The target was an acyl carrier protein from Actinomycetota: MDQQLFDRFKKCAVDVLAVDAAKITMEASFKDDLGSDSLDLVEFVMALEEEFGISVPESELEGVDTVGKAFNLVSAKVS

The starting antibody Fv (heavy chain H:, light chain L:, each numbered sequentially, with target residues left unprefixed): VH: QVQLQQSGPRLVRPSQTLSLTCAISGDSITNKLIAWSWIRQSPSRGLEWLGRTLHVVKWTNDYAVSVKSRITVNPDTSRNQFTLQLNSVTPEDTALYYCARFDGRFRGRPFDYWGQGTLVTVSS VL: QSALTQPASVSGSPGQSITISCTGTSSDIVSLDFLTWYQQHPDKAPKVLLYYVGNRYSGVSSRFSGSKSGNTASLTISGLQAEDQADYHCSSRASADIWVFGGGTKLTVL

Computed backbone of the complex, before any changes:
């Protein structure tokens, strides 16, 4: 795991989802652990697209229910 | 100009299903930044959020815990409308029912457009 | 009991400032950052005033302002006018996908 990439990712999550940075772990569930809804995820992904200069089509978000899955998606696109 | 137009019966007998329709003009039901919601209002409970339907990747629904076992919100993309079905109604379900647009484009998620309201009475 | 508590009524005279509170009373309230205020005149649907605590919705007078401190959000109406007589409702996210309203506050302008 690229920690510098994760730290940038985590800052986006803190800023957009308004959650404690300590809760943002690879295993964290957006709904159950972070209290985020489906519209929060869309907003978060839009912020990630801007931060990292990437494109994430909506079809790629199916099943992306944890921080780790979202980070892996971002990580794959910036490589 | 977004408008929400409600329709459906105003009298429903106990144990039956309450069914209301909300027709959308000036926006699309498939707008991925929007959720389409039902809210009711009664003197004893005030405004009560019931649930919503939204289309991000696929259609998903979220429902208030108090009605989750009895409620269904269904989109109809061909008619640009959505429905409320509330099963097994009792007189406590008597209320003024609103549909509303839940706007995810604003932080804070305001209900920025509301239907005209439908007073539904549940009585024998 | 609602997860958001509002006073049942408040009153004020024309020209005064009044404040309506909305207090989170449940551990299920995720954050008051999503706190939204609605105005509702008799026989009308609610109309959004403020969202995200203090952001005014389009066309809303600057006489309406919002703030929060701890687990309480406040709507302040300055320069009270007769047409401000209405019901006021707060709303927020109770959990990830669950939204709630406060019990409502009837404002009387005397």
């Amino acid at each position: 795991m690229d920690q510098q990439l994760f730290d940038r990712f985590k800052k986006c999550a803190v800023d957009v989802l308004a959650v404690d940075a300590a809760k943002i772990t690879m295993e964290a569930s957006f709904k159950d652990d972070l209290g985020s809804d489906s519209l929060d995820l869309v907003e978060f992904v839009m912020a990630l697209e801007e931060e990292f200069g990437i494109s994430v089509p909506e079809s790629e978000l199916e099943g992306v229910d944890t921080v780790g899955k979202a980070f892996n998606l971002v990580s794959a696109k910036v490589s | 100009q977004v408008q929400l137009q409600q329709s459906g019966p105003r009298l429903v007998r106990p144990s039956q299903t309450l069914s209301l329709t909300c027709a959308i003009s000036g926006d699309s039901i498939t707008n991925k930044l929007i959720a389409w919601s039902w809210i009711r209002q009664s003197p004893s409970r005030g405004l009560e959020w019931l649930g919503r339907t939204l289309h991000v990747v696929k259609w998903t629904n979220d429902y208030a815990v108090s009605v989750k076992s009895r409620i269904t919100v269904n989109p109809d993309t061909s008619r640009n409308q959505f429905t409320l079905q509330l099963n097994s109604v009792t007189p406590e379900d008597t209320a003024l029912y609103y549909c509303a647009r839940f706007d995810g484009r604003f932080r804070g998620r305001p209900f920025d457009y509301w239907g005209q309201g439908t007073l539904v009475t549940v009585s024998s | 009991q609602s997860a958001l508590t509002q006073p049942a009524s408040v009153s004020g005279s024309p020209g005064q400032s009044i404040t309506i509170s909305c207090t989170g009373t449940s551990s299920d309230i995720v954050s008051l950052d999503f706190l939204t205020w609605y105005q509702q005149h008799p026989d009308k649907a609610p109309k959004v005033l403020l969202y995200y605590v203090g952001n005014r919705y389009s066309g809303v007078s600057s006489r309406f302002s919002g703030s929060k401190s701890g687990n309480t959000a406040s709507l302040t109406i300055s320069g009270l006018q007769a047409e401000d007589q209405a019901d006021y409702h707060c709303s927020s996210r109770a959990s990830a996908d669950i939204w709630v309203f406060g019990g409502g506050t009837k404002l009387t302008v005397l």

Every structure and change in binding here was predicted by computer, not measured.

## Variant 1

The starting design, our first template, received H:R107Q, L:R93Y and L:D97E. H:Arg107 had hydrogen-bonded to the backbone of Asp15 and Val16, L:Arg93 had held Asp40 and the Gly35 backbone, and L:Asp97 had paired with Lys31. The result was a looser predicted binder. It had no reliable placement on the target, but removing positive charges from an acidic surface was a plausible cost.

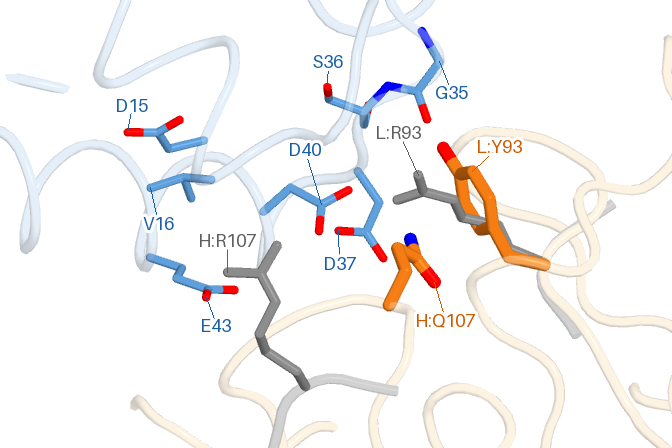
H:R107Q and L:R93Y overlaid on the template's pose, with old side chains gray, new ones orange, and target residues, including Asp15 and Asp40, blue. The close-ups each come from a single predicted structure, whose polar contacts are dashed; the description keeps to bonds found in a majority of the models.

## Variant 2

Next came H:K32R, H:G104S, H:R109P and L:R93Q. Salt bridges had linked H:Lys32 to Glu58, H:Arg109 to Asp40 and Glu43, and L:Arg93 to Asp40, while H:Gly104 had grazed Leu39. The modelled interaction was weaker than the template's. The new contacts were uncertain, though stripping Asp40 of its charged partners probably hurt.

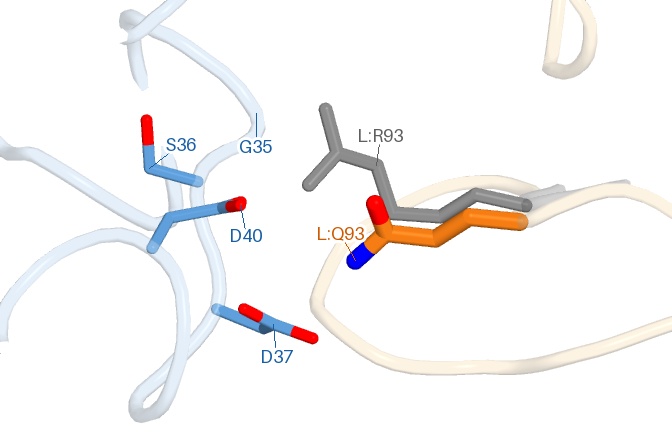
L:R93Q overlaid on the template's pose, near Gly35 and Asp40.

## Variant 3

H:V56W enlarged a valine resting on Val42, and L:R93F replaced the arginine at Asp40. This variant performed worse than the template in the prediction. No clear binding mode emerged, so either crowding by tryptophan or phenylalanine's lack of charge could have been responsible.

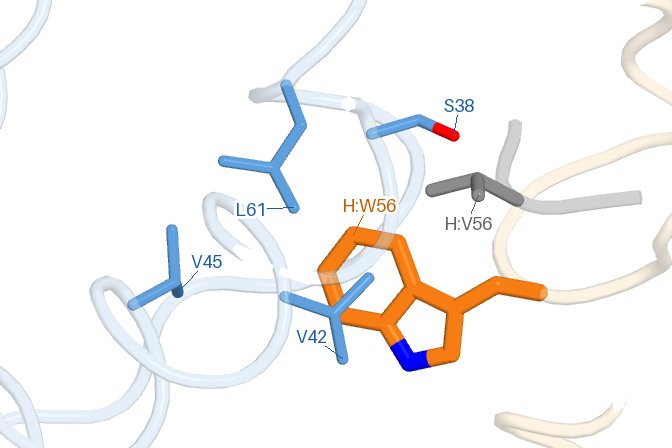
H:V56W beside Ser38, Val42 and Val45.

## Variant 4

H:L33Y, H:R109P, L:V30L and L:R93T came together. H:Leu33 had brushed Leu39, Val42 and Met46, L:Val30 had skimmed Gly35, and both arginines had engaged Asp40. The computed interface was plausibly less stable. Its geometry was unresolved, but charge was again lost, and proline may have distorted CDR-H3.

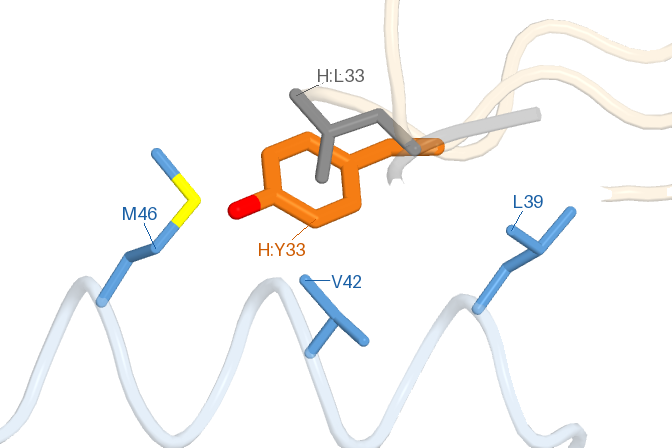
H:L33Y beside Leu39, Val42 and Met46.

## Variant 5

This variant combined H:I34L, H:V56T, L:F34G and L:R93L. H:Ile34 had lightly touched Leu39, H:Val56 had met Val42, and L:Arg93 had held Gly35 and Asp40, whereas L:Phe34 had lacked a steady partner. The prediction suggested less potent binding than the template's, without a trustworthy pose. Leucine could not form a salt bridge, and glycine may have loosened CDR-L1.

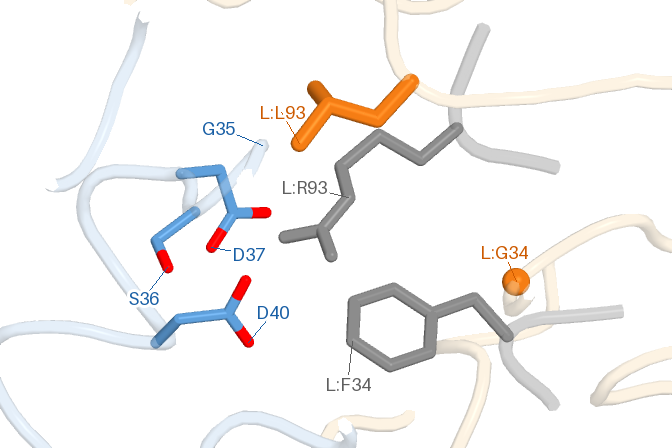
L:R93L and L:F34G with Gly35, Asp37 and Asp40.

## Variant 6

H:A35L, H:L54I and H:R107W changed an alanine grazing Leu39, a leucine lying against it, and the arginine at Asp15 and Val16. They rendered the modelled binder less sticky. Its placement was uncertain, but added bulk near Leu39 or the loss of arginine's backbone bonds could have explained that.

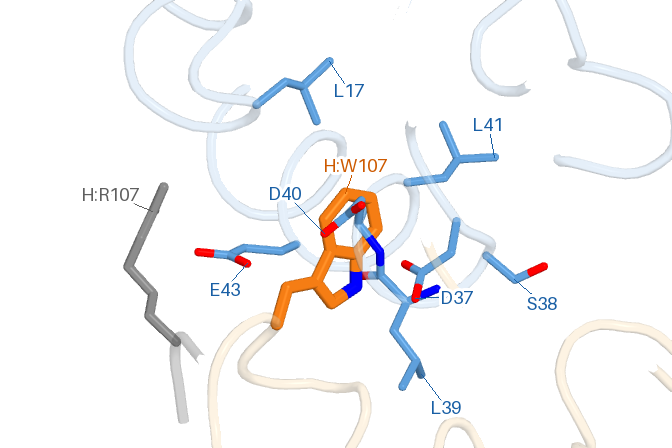
H:R107W overlaid on the template's pose, near Leu17, Leu39 and Asp40.

## Variant 7

H:A35L returned with H:R107E and L:R93N, replacing the alanine near Leu39 and the arginines at Asp15 and Asp40. This was a looser predicted binder, so the starting design remained the template. No contacts could be assigned, although glutamate would probably have been repelled by this acidic region.

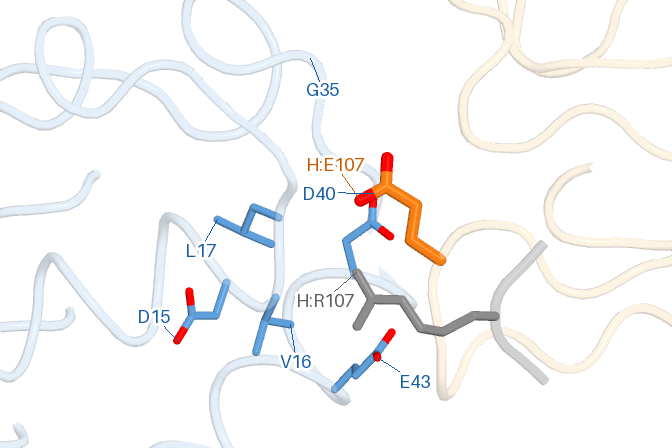
H:R107E overlaid on the template's pose, near Asp15, Val16 and Asp40.

## Variant 8

The substitutions were H:L33R, L:D33K and L:R93K. H:Leu33 had only brushed the patch around Met46, L:Asp33 had made no lasting contact, and L:Arg93 had held Gly35 and Asp40. Carrying them, the binder formed a stronger predicted interaction and became the template.

H:Arg33 lay against Met46 and formed a salt bridge with Glu43, while H:Arg109 let go of Glu43 and Leu39. L:Lys33 reached Ala18, and L:Lys93 preserved the arginine's bonds. Added positive charge probably suited the acidic target, though no single substitution could be credited.

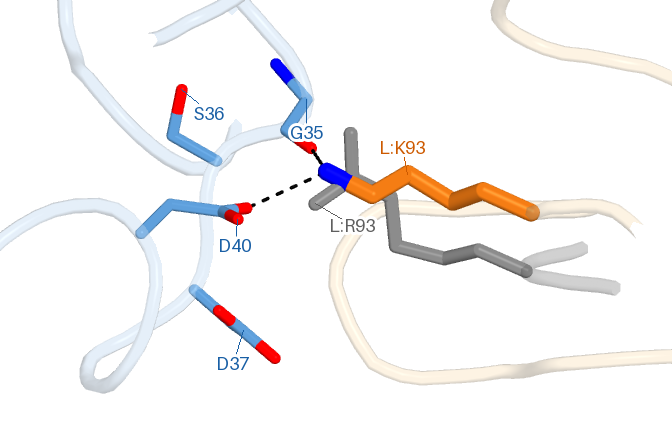
L:R93K beside Gly35 and Asp40.

## Variant 9

H:V57S, H:G104H and H:R105N altered a valine resting on Glu62 and a glycine and arginine at the edge of Glu43. The variant was predicted to perform far worse than the new template. It settled into no dependable pose, perhaps because it gave up both valine's packing and a charge near Glu43.

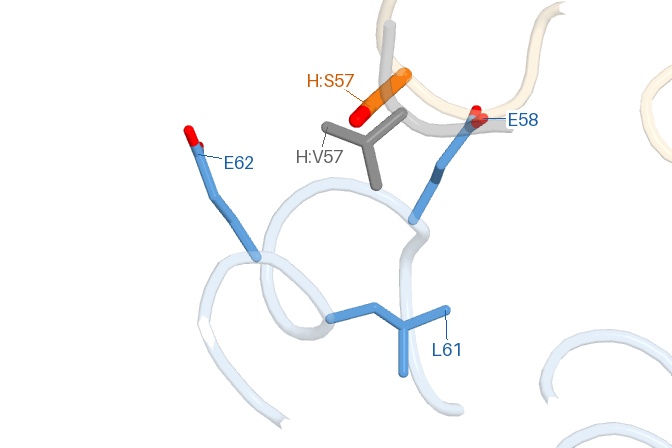
H:V57S overlaid on the template's pose, near Glu58, Leu61 and Glu62.

## Variant 10

Then came H:R52A, H:L54W, H:V57K and L:A96K. H:Arg52 had paired with Asp37, H:Leu54 had touched Leu39, H:Val57 had met Glu62, and L:Ala96 had nestled against Lys31 and Gly35. The modelled interface was plausibly far less stable. With its structure uncertain, the suspects included the deleted salt bridge, tryptophan's bulk and a lysine facing Lys31.

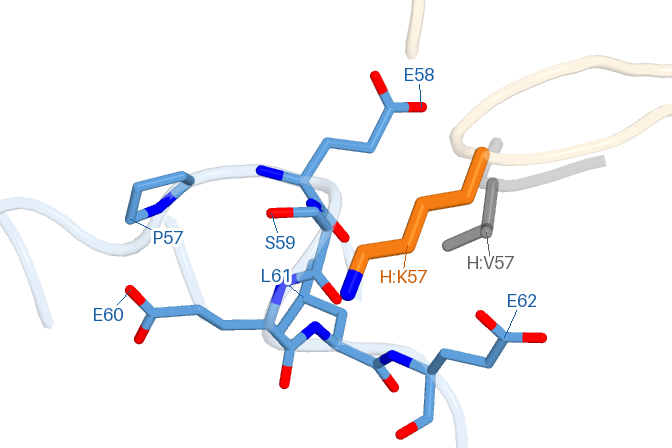
H:V57K overlaid on the template's pose, near Glu58 and Glu62.

## Variant 11

H:R33Y, H:L54V and L:D97H replaced the arginine at Glu43 and Met46, the leucine on Leu39, and the aspartate paired with Lys31. The binder was expected to be less potent than the template. Its contacts could not be established, but losing salt bridges may have outweighed any relief of the repulsion between L:Asp97 and Asp37.

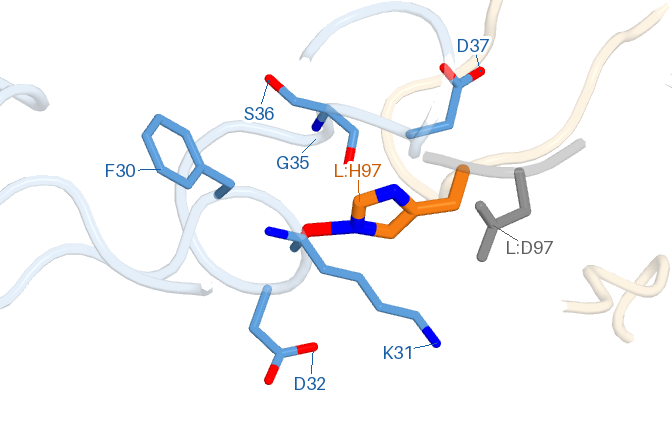
L:D97H beside Lys31 and Asp37.

## Variant 12

This variant carried H:K32S, H:L54Y, H:F102L and L:S31L. H:Lys32 had leaned on Glu58, H:Leu54 and H:Phe102 on Leu39, and L:Ser31 on nothing consistently. The substitutions rendered the binder far stickier in the prediction, and it became the template.

H:Ser32 hydrogen-bonded to Glu58, and H:Tyr54 covered Ser38 as well as Leu39. H:Leu102 only skimmed Leu39, and L:Leu31 found no regular partner. Elsewhere, H:Val57 gained contact with Glu58, L:Ala96 reached Ser36, and L:Lys33 bonded to the Ala18 backbone. A closer fit around Ser38 and Glu58 may have explained the gain, but the contributions were inseparable.

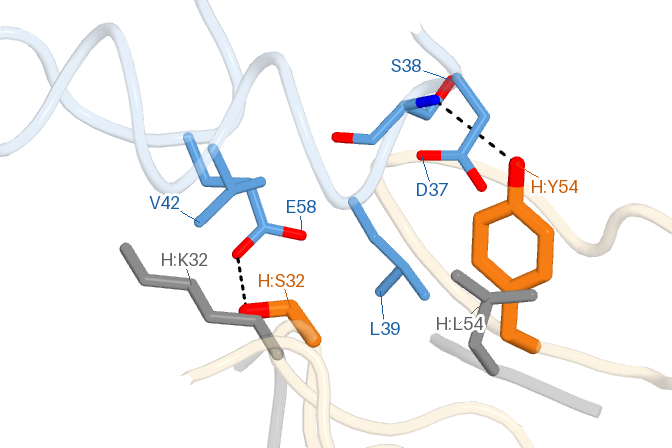
H:K32S and H:L54Y with Ser38, Leu39 and Glu58.

## Variant 13

H:R33E reversed the charge paired with Glu43, and H:V56S shrank a valine lying on Ser38 and Val42. The result was a far looser predicted binder than the template. No convincing pose emerged. Glutamate probably repelled Glu43, and serine offered less nonpolar surface to Val42.

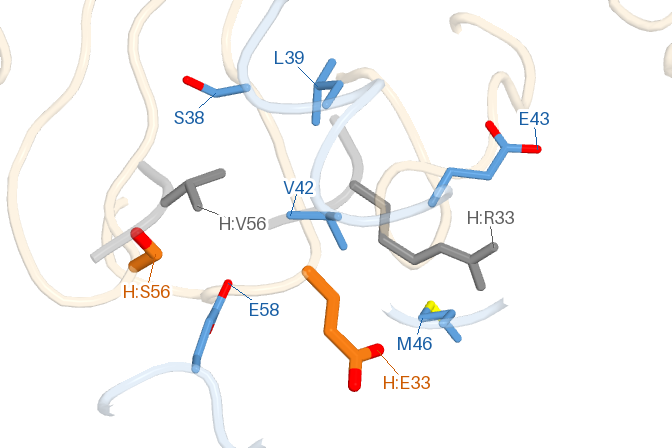
H:V56S and H:R33E with Ser38, Val42, Glu43 and Met46.

## Variant 14

L:K33I replaced the lysine bonded to Ala18's backbone, and L:A96L enlarged the alanine against Lys31, Gly35 and Ser36. The computed interaction was far weaker than the template's. The new arrangement was unclear, but isoleucine's side chain could not donate a hydrogen bond, and leucine may have crowded the target's loop.

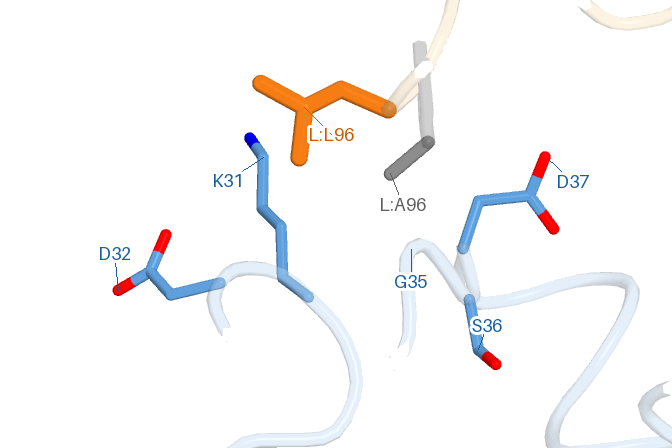
L:A96L beside Lys31, Gly35 and Ser36.

## Variant 15

H:V57H, L:K93A and L:S95D followed. H:Val57 had contacted Glu58, Leu61 and Glu62, L:Lys93 had held Gly35 and Asp40, and L:Ser95 had grazed Gly35. In the prediction, the variant performed far worse than the template. It could not be placed reliably, though making CDR-L3 more negative near Asp40 was a likely penalty.

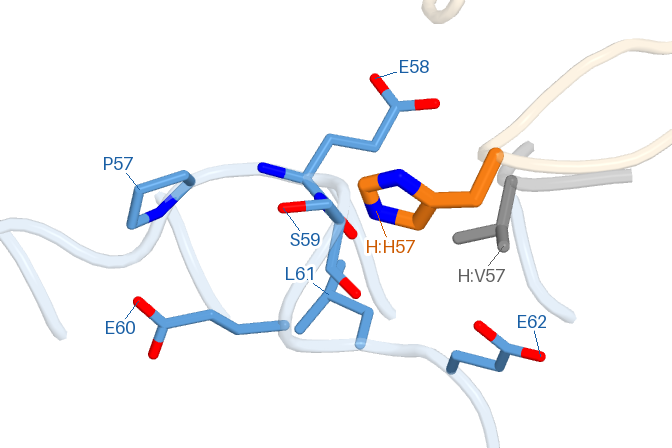
H:V57H overlaid on the template's pose, near Glu58, Leu61 and Glu62.

## Variant 16

H:G104Y and H:R107K changed a glycine that scarcely reached Glu43 and the arginine bonded to Asp15's backbone. The modelled interface was plausibly more stable, and this variant became the template.

H:Tyr104 hydrogen-bonded to Asp37 and lay across Asp37, Leu39, Asp40 and Glu43, while H:Lys107 kept the backbone bond. H:Val56 picked up Leu39, and H:Val57 lost Leu61. The contacts suggested that tyrosine filled space glycine had left empty, although neither substitution was tested alone.

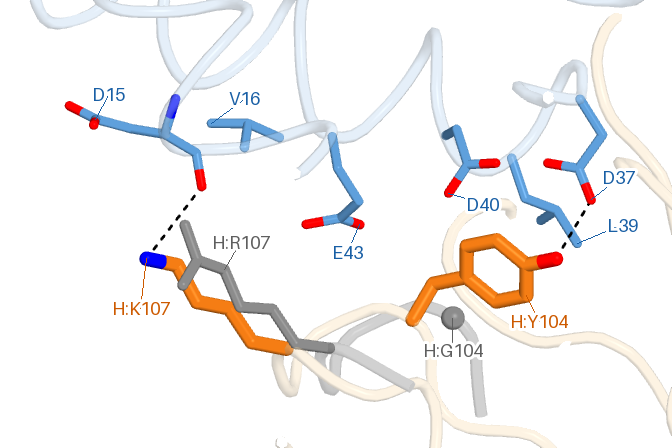
H:G104Y and H:R107K with Asp15, Asp37, Leu39 and Asp40.

## Variant 17

H:Y104I and H:R109V exchanged that tyrosine, with its bond to Asp37, and an arginine paired with Asp40. The prediction pointed to far less potent binding than the template's. The pose was uncertain, but these nonpolar side chains could supply neither interaction, which probably left the aspartates poorly satisfied.

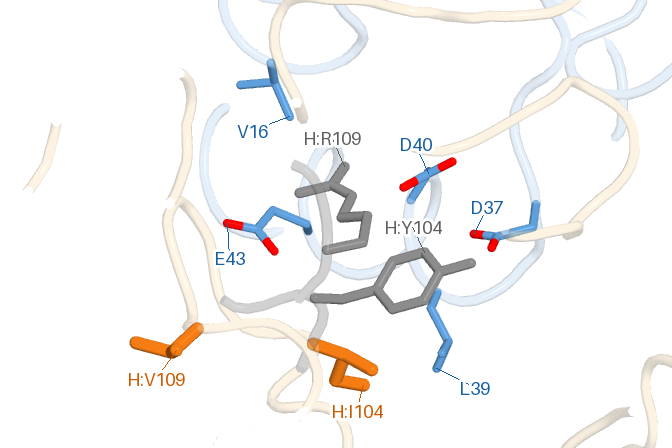
H:Y104I and H:R109V with Asp37, Leu39 and Asp40.

## Variant 18

H:R33L and L:K93R restored starting residues, alongside H:I34V and H:H55Y. H:Arg33 had engaged Glu43 and Met46, L:Lys93 had held Gly35 and Asp40, and H:Ile34 and H:His55 had brushed Leu39 and Glu58, respectively. Together they rendered the modelled binder less sticky than the template.

H:Leu33 kept Met46 but lost the salt bridge to Glu43, and H:Tyr104 also left Glu43. L:Arg93 paired with Asp37 and Asp40 but lacked the Gly35 bond, while H:Val34 and H:Tyr55 stayed marginal. Releasing Glu43 may have been the main cost.

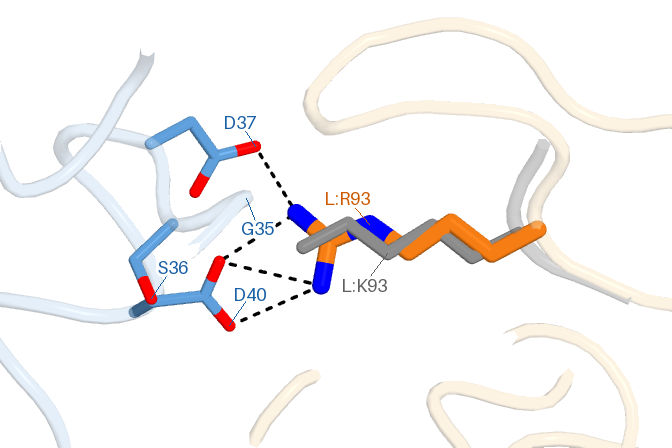
L:K93R beside Gly35, Asp37 and Asp40.

## What the predictions favored

The best design was variant 16, predicted to bind far better than the start: VH: QVQLQQSGPRLVRPSQTLSLTCAISGDSITNSRIAWSWIRQSPSRGLEWLGRTYHVVKWTNDYAVSVKSRITVNPDTSRNQFTLQLNSVTPEDTALYYCARLDYRFKGRPFDYWGQGTLVTVSS VL: QSALTQPASVSGSPGQSITISCTGTSSDIVLLKFLTWYQQHPDKAPKVLLYYVGNRYSGVSSRFSGSKSGNTASLTISGLQAEDQADYHCSSKASADIWVFGGGTKLTVL

It retained H:L33R, L:D33K and L:R93K from variant 8, kept H:K32S, H:L54Y, H:F102L and L:S31L from variant 12, and added H:G104Y and H:R107K.

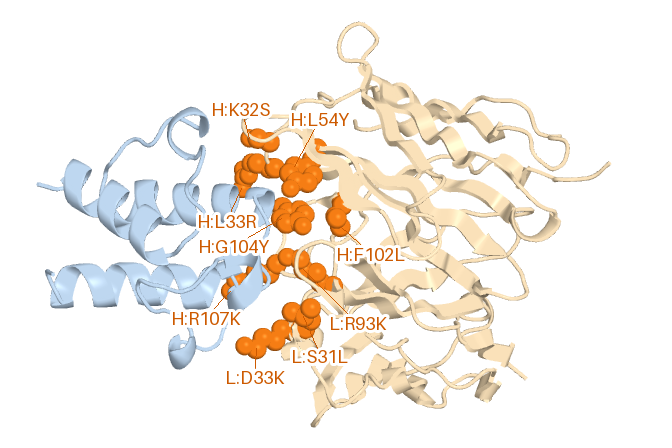
The final complex, with the target pale blue, the binder pale orange, and side chains that differ from the start as orange spheres.

Because substitutions always came in groups, preferences at single positions remained inferences. Above all, the predictions favored positive side chains facing the target's acids: H:Arg33 at Glu43, H:Arg52 at Asp37, and H:Arg109 and L:Lys93 at Asp40. Lysine also suited H:107, by Asp15's backbone, and L:33, by Ala18, while the target's Lys31 took an acidic partner, L:Asp97.

Around Leu39, they favored tyrosines at H:54 and H:104, offering broad rings with polar tips. Elsewhere, compact residues fitted: H:Val56 on Val42, H:Val57 and the hydrogen-bonding H:Ser32 at Glu58, and L:Ala96 against Lys31 and Gly35.

They disfavored designs that neutralized or reversed those positive charges, enlarged L:Ala96, or traded the CDR-H2 valines for bulky or polar side chains.